# Side-chain swaps in an antibody Fv modeled against a VapC toxin

The target was an Actinomycetota VapC family toxin, or one domain of it, from a type II toxin-antitoxin system. The site combined a largely hydrophobic helical patch with neighboring loops rich in charged residues. All structures and binding outcomes here were predicted from modeled complexes, not measured.

Target sequence: MARTLDEGRLILNPVVYSEVSVGFASIESLDEALPPEDYEREDVPFEAAFLAGKAFLAYRKRGGEKRSPLPDFFIGAHAAVRKYRLLTRDTTRYRAYFPTVELIAP

Starting Fv: VH: QVQLVESGGGVVQPGRSLRLSCAASGFTISSSSLHWIRQSPGKGLEWVAIIDSIQGNTYYADSVKGRFTISRDNSKNTLYLQMNSLRAEDTAVYYCAKDLSTYRTPDRIFDVWGQGTTVTVSS VL: DIQMTQSPSTLSTSVGDRVTITCRASQSVFKHLAWYQQKPGKAPKLLIYKASTLESGVPSRFSGSGSGTEFTLTISSLQPDDFATYYCQQDLVTITFGQGTKLEIK

H: and L: mark the binder's heavy and light chains, each numbered sequentially, and unprefixed residues belong to the target. Initially, CDR-H2 lay along R95 and E102 to A105, CDR-H3 reached K83 and R85, and the light chain covered L51, V81 and F98 to T100. Each mutant was compared with the parent sequence, the best design up to that point.

## 1. H:Y59E and L:L92Y

Judged against the parent sequence, H:Y59E with L:L92Y conferred greatly diminished predicted binding. H:Y59 in CDR-H2 had packed against R95, while L:L92 in CDR-L3 had rested on L51 and V81. The mutant could not be placed reliably, so losing the first aromatic ring or crowding the hydrophobic patch with a new one remained only possible causes.

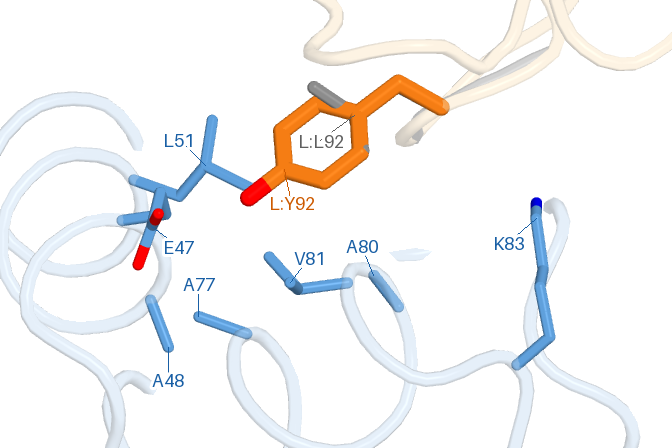
L:L92Y, overlaid on the parent pose near L51, V81 and K83, with the old side chain gray, the new one orange and target residues blue. Throughout, dashed lines are the polar contacts of just the one model drawn; the discussion ignores those that don't recur across predictions.

## 2. H:P106L and L:V93I

The H:P106L, L:V93I mutant was predicted to perform better than the parent sequence. In CDR-H3, leucine kept proline's packing on R85 and E102 and added a backbone-to-backbone hydrogen bond with K83, plausibly using the amide hydrogen that proline lacks. In CDR-L3, the larger isoleucine reached L51 while retaining F98. Either could have helped, and both were carried forward.

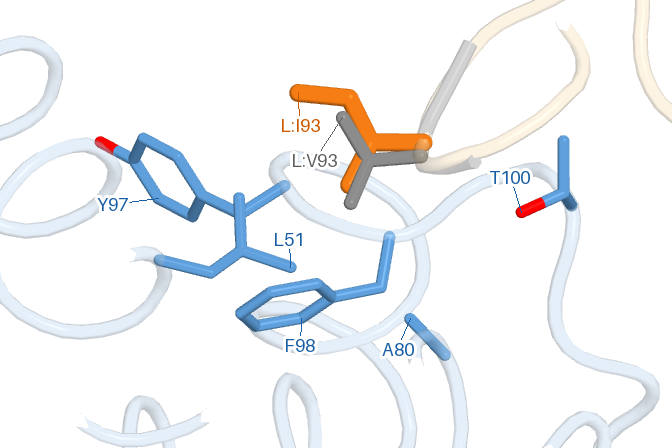
L:V93I beside L51, F98 and T100.

## 3. H:R108K and L:F30M

On this prediction, H:R108K with L:F30M would make binding weaker. Lysine in CDR-H3 gained a salt bridge with E102 but lost arginine's hydrogen bond to the T100 backbone, and H:I54 lost its backbone bond to E102. Methionine in CDR-L1 touched E47 and V81 as phenylalanine had. The lost hydrogen bonds may have outweighed the new charge pair.

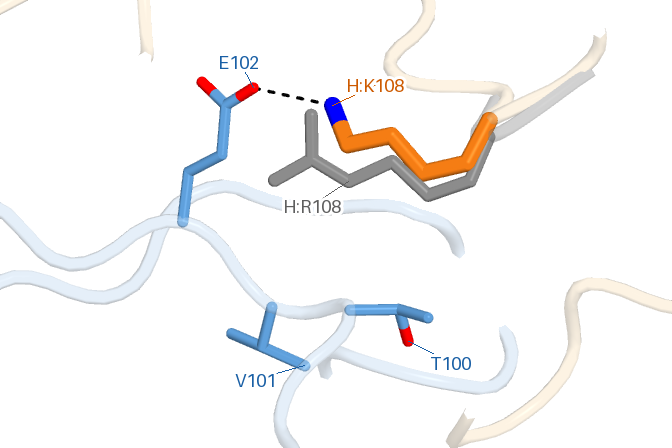
H:R108K beside T100, V101 and E102.

## 4. H:S101D

Predicted affinity after H:S101D alone was sharply reduced. This CDR-H3 serine had made no stable target contact, and the mutant gave no dependable pose, leaving the result unexplained by contacts. A carboxylate might have disturbed the loop or been repelled by E102.

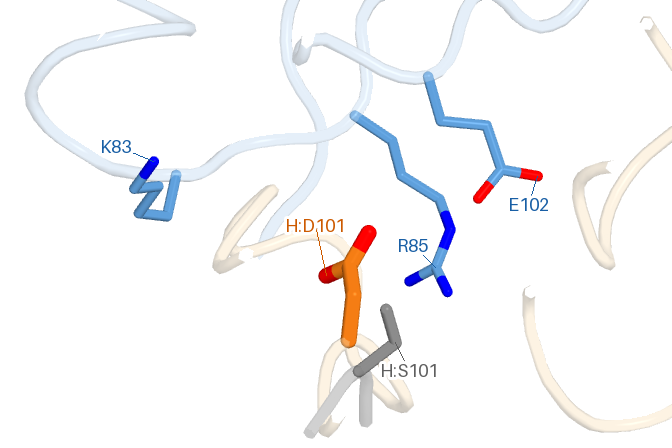
H:S101D, overlaid on the parent pose near K83, R85 and E102.

## 5. H:D52R and H:Y59W

The prediction flagged H:D52R with H:Y59W, both in CDR-H2, as probably far looser than the parent sequence. Arginine removed the like-charge pairing of H:D52 with E102 but formed no salt bridge, bonding to the P99 backbone instead. Tryptophan left R95 for P99 and T100. The two bulkier residues may have fitted poorly together.

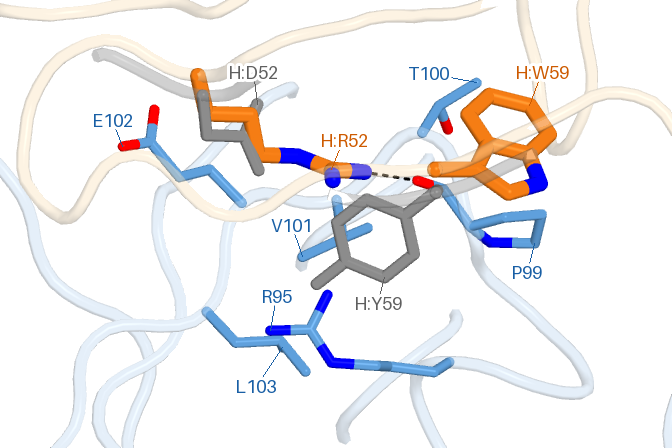
H:D52R and H:Y59W among R95, P99, T100 and E102.

## 6. H:T102S and L:L92Q

Modeling suggested that H:T102S with L:L92Q greatly loosened binding, and no trustworthy pose emerged. H:T102 in CDR-H3 had bonded to R85 through its backbone, which serine could in principle also do. Suspicion therefore fell more on the polar glutamine replacing leucine against L51 and V81.

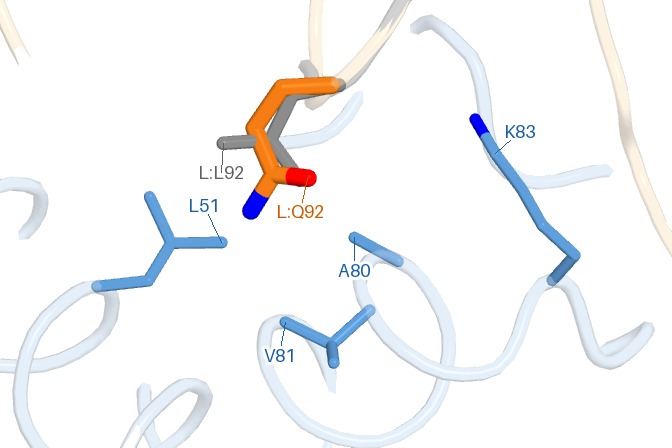
L:L92Q, overlaid on the parent pose near L51, V81 and K83.

## 7. H:D52N and H:Y103R

Judged against the parent sequence, H:D52N with H:Y103R conferred improved predicted binding. Asparagine kept aspartate's packing on E102 without its negative charge, plausibly relieving repulsion. Arginine in CDR-H3 preserved tyrosine's backbone bond to R85. Nearby, H:T58 gained a backbone bond to R95 and H:Y59 reached P99, although H:N57 lost its bond to L103. Both swaps were retained, their separate contributions unresolved.

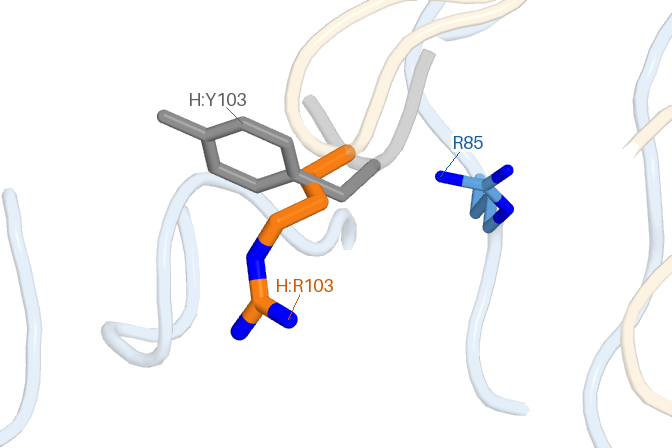
H:Y103R beside R85.

## 8. H:L106Q

The H:L106Q mutant was predicted to outperform the parent sequence. Glutamine gave up leucine's packing on E102 but kept the K83 backbone bond and added a hydrogen bond to R85, suggesting that an amide suited these charged surroundings. H:S53 also bonded to R85, H:R104 formed a salt bridge with E40, and H:D107 packed on K83, while H:T102 lost its R85 bond. The swap was carried forward.

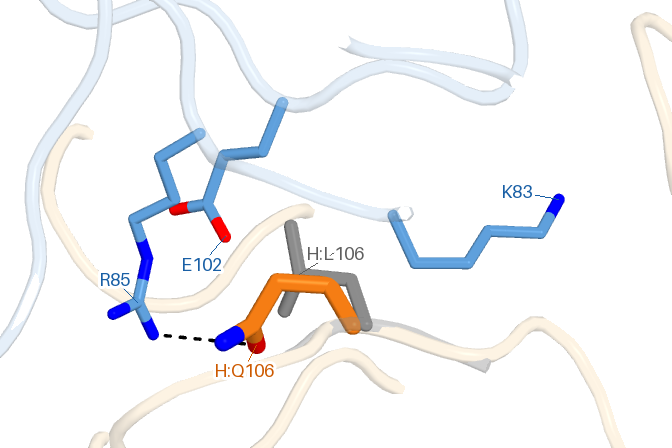
H:L106Q among K83, R85 and E102.

## 9. H:D107G and L:L92F

On this prediction, H:D107G with L:L92F would make binding much weaker. Glycine in CDR-H3 all but lost aspartate's contact with K83. Phenylalanine still packed on L51 and V81 but lacked leucine's backbone bonds to K83 and T100. L:F30 and L:H32 also lost their V81 contacts, as though the ring had displaced the light chain.

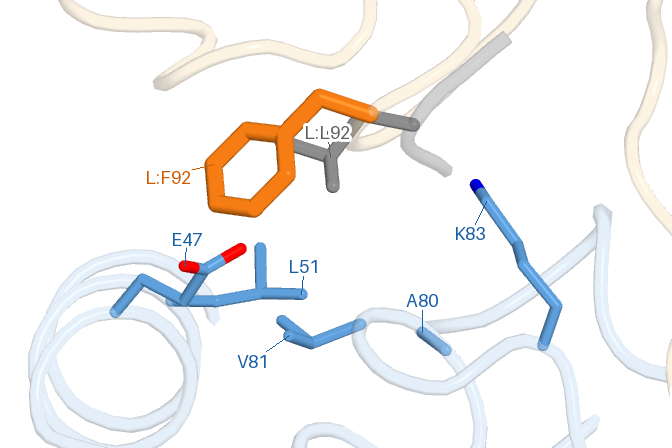
L:L92F beside L51, V81 and K83.

## 10. H:N52R and L:D91Q

Computed affinity after H:N52R with L:D91Q was greatly reduced. Arginine again bonded to the P99 backbone without forming a salt bridge to E102, and H:T58 and H:Y59 lost R95. In CDR-L3, glutamine replaced aspartate's salt bridge to K83 with a neutral hydrogen bond. Either change could have been costly.

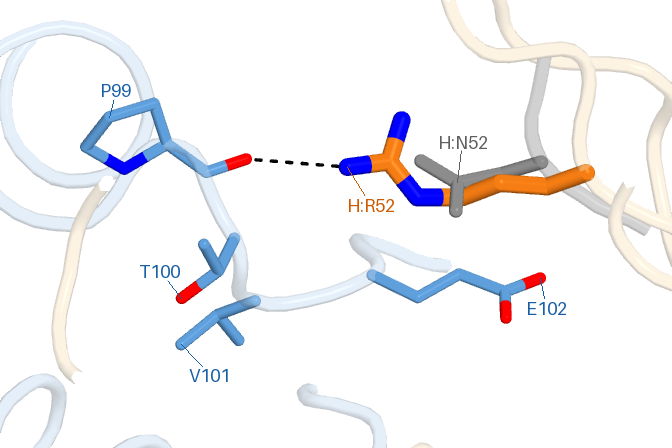
H:N52R beside P99, T100 and E102.

## 11. H:I54R and H:T105N

The model flagged H:I54R with H:T105N as probably looser than the parent sequence. Arginine in CDR-H2 kept isoleucine's packing on R85 and I104 but brought a positive charge close to R85. Asparagine in CDR-H3 only grazed K83, where threonine had packed. Both repulsion and poorer packing were plausible causes.

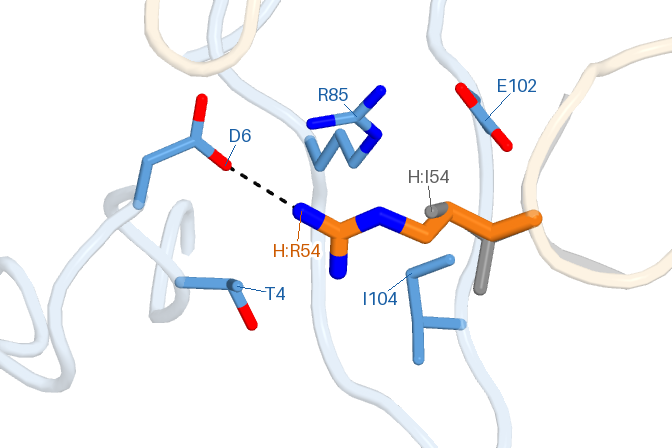
H:I54R among R85, E102 and I104.

## 12. H:S53N and H:R108K

The modeled complex suggested that H:S53N with H:R108K loosened binding. Asparagine in CDR-H2 lost serine's hydrogen bond to R85, and H:Q106 lost its own. Lysine again traded the T100 backbone bond for a salt bridge with E102, and H:I54 again lost its E102 bond, hinting at a recurring cost.

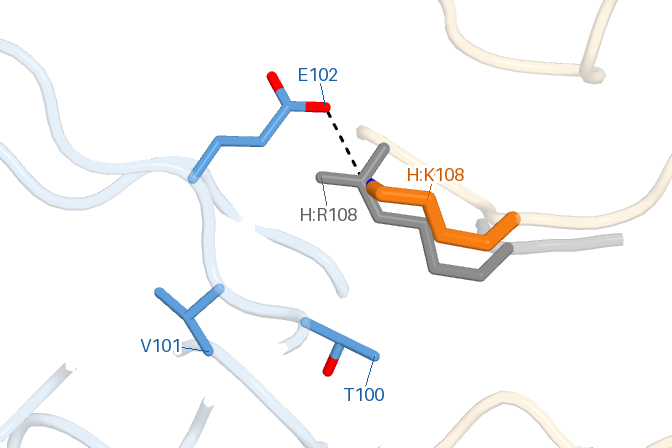
H:R108K near T100, V101 and E102.

## 13. H:Y59H and L:L92F

Judged against the parent sequence, H:Y59H with L:L92F conferred far weaker predicted binding. The smaller histidine retained R95 but lost P99. Phenylalanine again lacked the backbone bonds to K83 and T100, with L:F30 and L:H32 losing V81. This repetition with a different partner swap pointed toward the phenylalanine without isolating it.

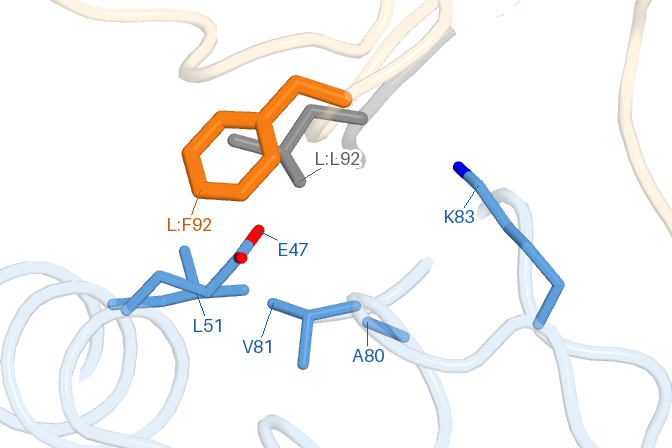
L:L92F among E47, L51, V81 and K83.

## 14. H:I54L and L:L92N

The H:I54L, L:L92N mutant was predicted to perform far worse than the parent sequence. Leucine at H:54 preserved isoleucine's contacts and added packing on E102. Asparagine at L:92 kept only L51, losing V81 and both backbone bonds, which made it the likelier cause.

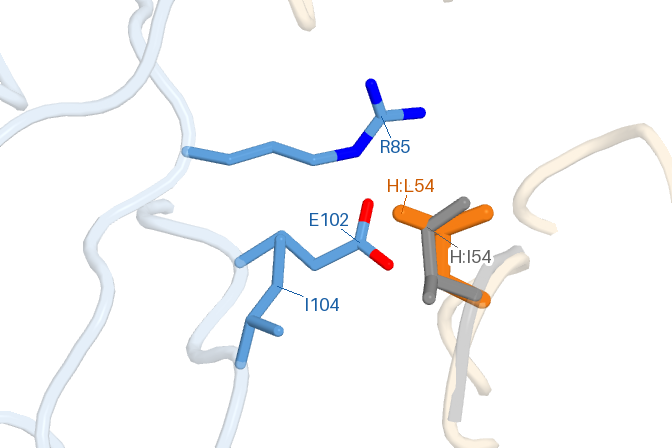
H:I54L beside R85, E102 and I104.

## 15. H:S53D and H:D107K

On this prediction, H:S53D with H:D107K would weaken binding. Aspartate turned serine's hydrogen bond with R85 into a salt bridge but sat close to the like-charged E102, and H:I54 lost its bond there. Lysine scarcely contacted K83, where H:D107 had packed. These costs may have exceeded the gain.

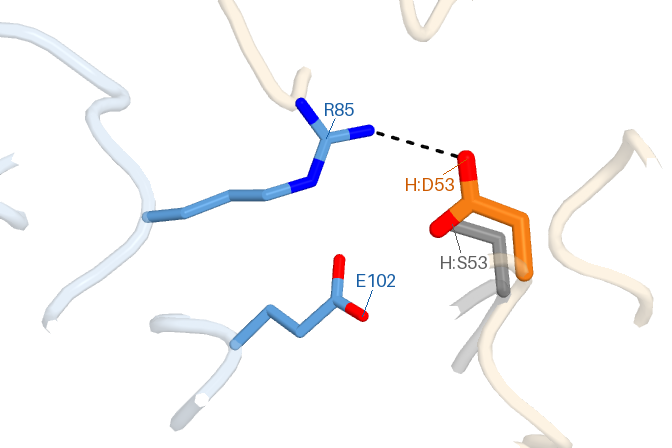
H:S53D beside R85 and E102.

## The best design and what the target favored

The best design was mutant 8, carrying H:D52N, H:Y103R, H:L106Q (originally proline) and L:V93I. It had a confidently modeled interface and was predicted to bind far better than the starting Fv.

Final Fv: VH: QVQLVESGGGVVQPGRSLRLSCAASGFTISSSSLHWIRQSPGKGLEWVAIINSIQGNTYYADSVKGRFTISRDNSKNTLYLQMNSLRAEDTAVYYCAKDLSTRRTQDRIFDVWGQGTTVTVSS VL: DIQMTQSPSTLSTSVGDRVTITCRASQSVFKHLAWYQQKPGKAPKLLIYKASTLESGVPSRFSGSGSGTEFTLTISSLQPDDFATYYCQQDLITITFGQGTKLEIK

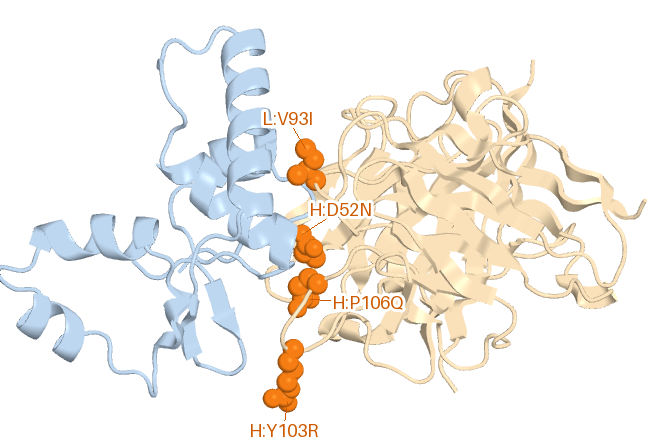
The whole final complex, with the target pale blue, the binder pale orange and side chains differing from the start as orange spheres.

At the hydrophobic patch formed by L51, V81 and F98, the predictions favored branched aliphatic residues: leucine at L:92 and isoleucine at L:93. Every aromatic or polar replacement of L:L92 fared far worse, though always alongside another swap.

Around R85 and E102, they favored neutral residues: asparagine at H:52, serine at H:53, isoleucine at H:54 and, on the most direct evidence, glutamine at H:106. They also favored keeping H:Y59 against R95 and P99, H:T105 and H:D107 against K83, and H:R108 bonded to the T100 backbone. The best design's salt bridges joined L:D91 to K83 and H:R104 to D6 and E40, while H:R103 packed on E7.

The predictions argued against aspartate at H:101, arginine at H:52, added charge between R85 and E102, and new salt bridges gained at the expense of backbone hydrogen bonds.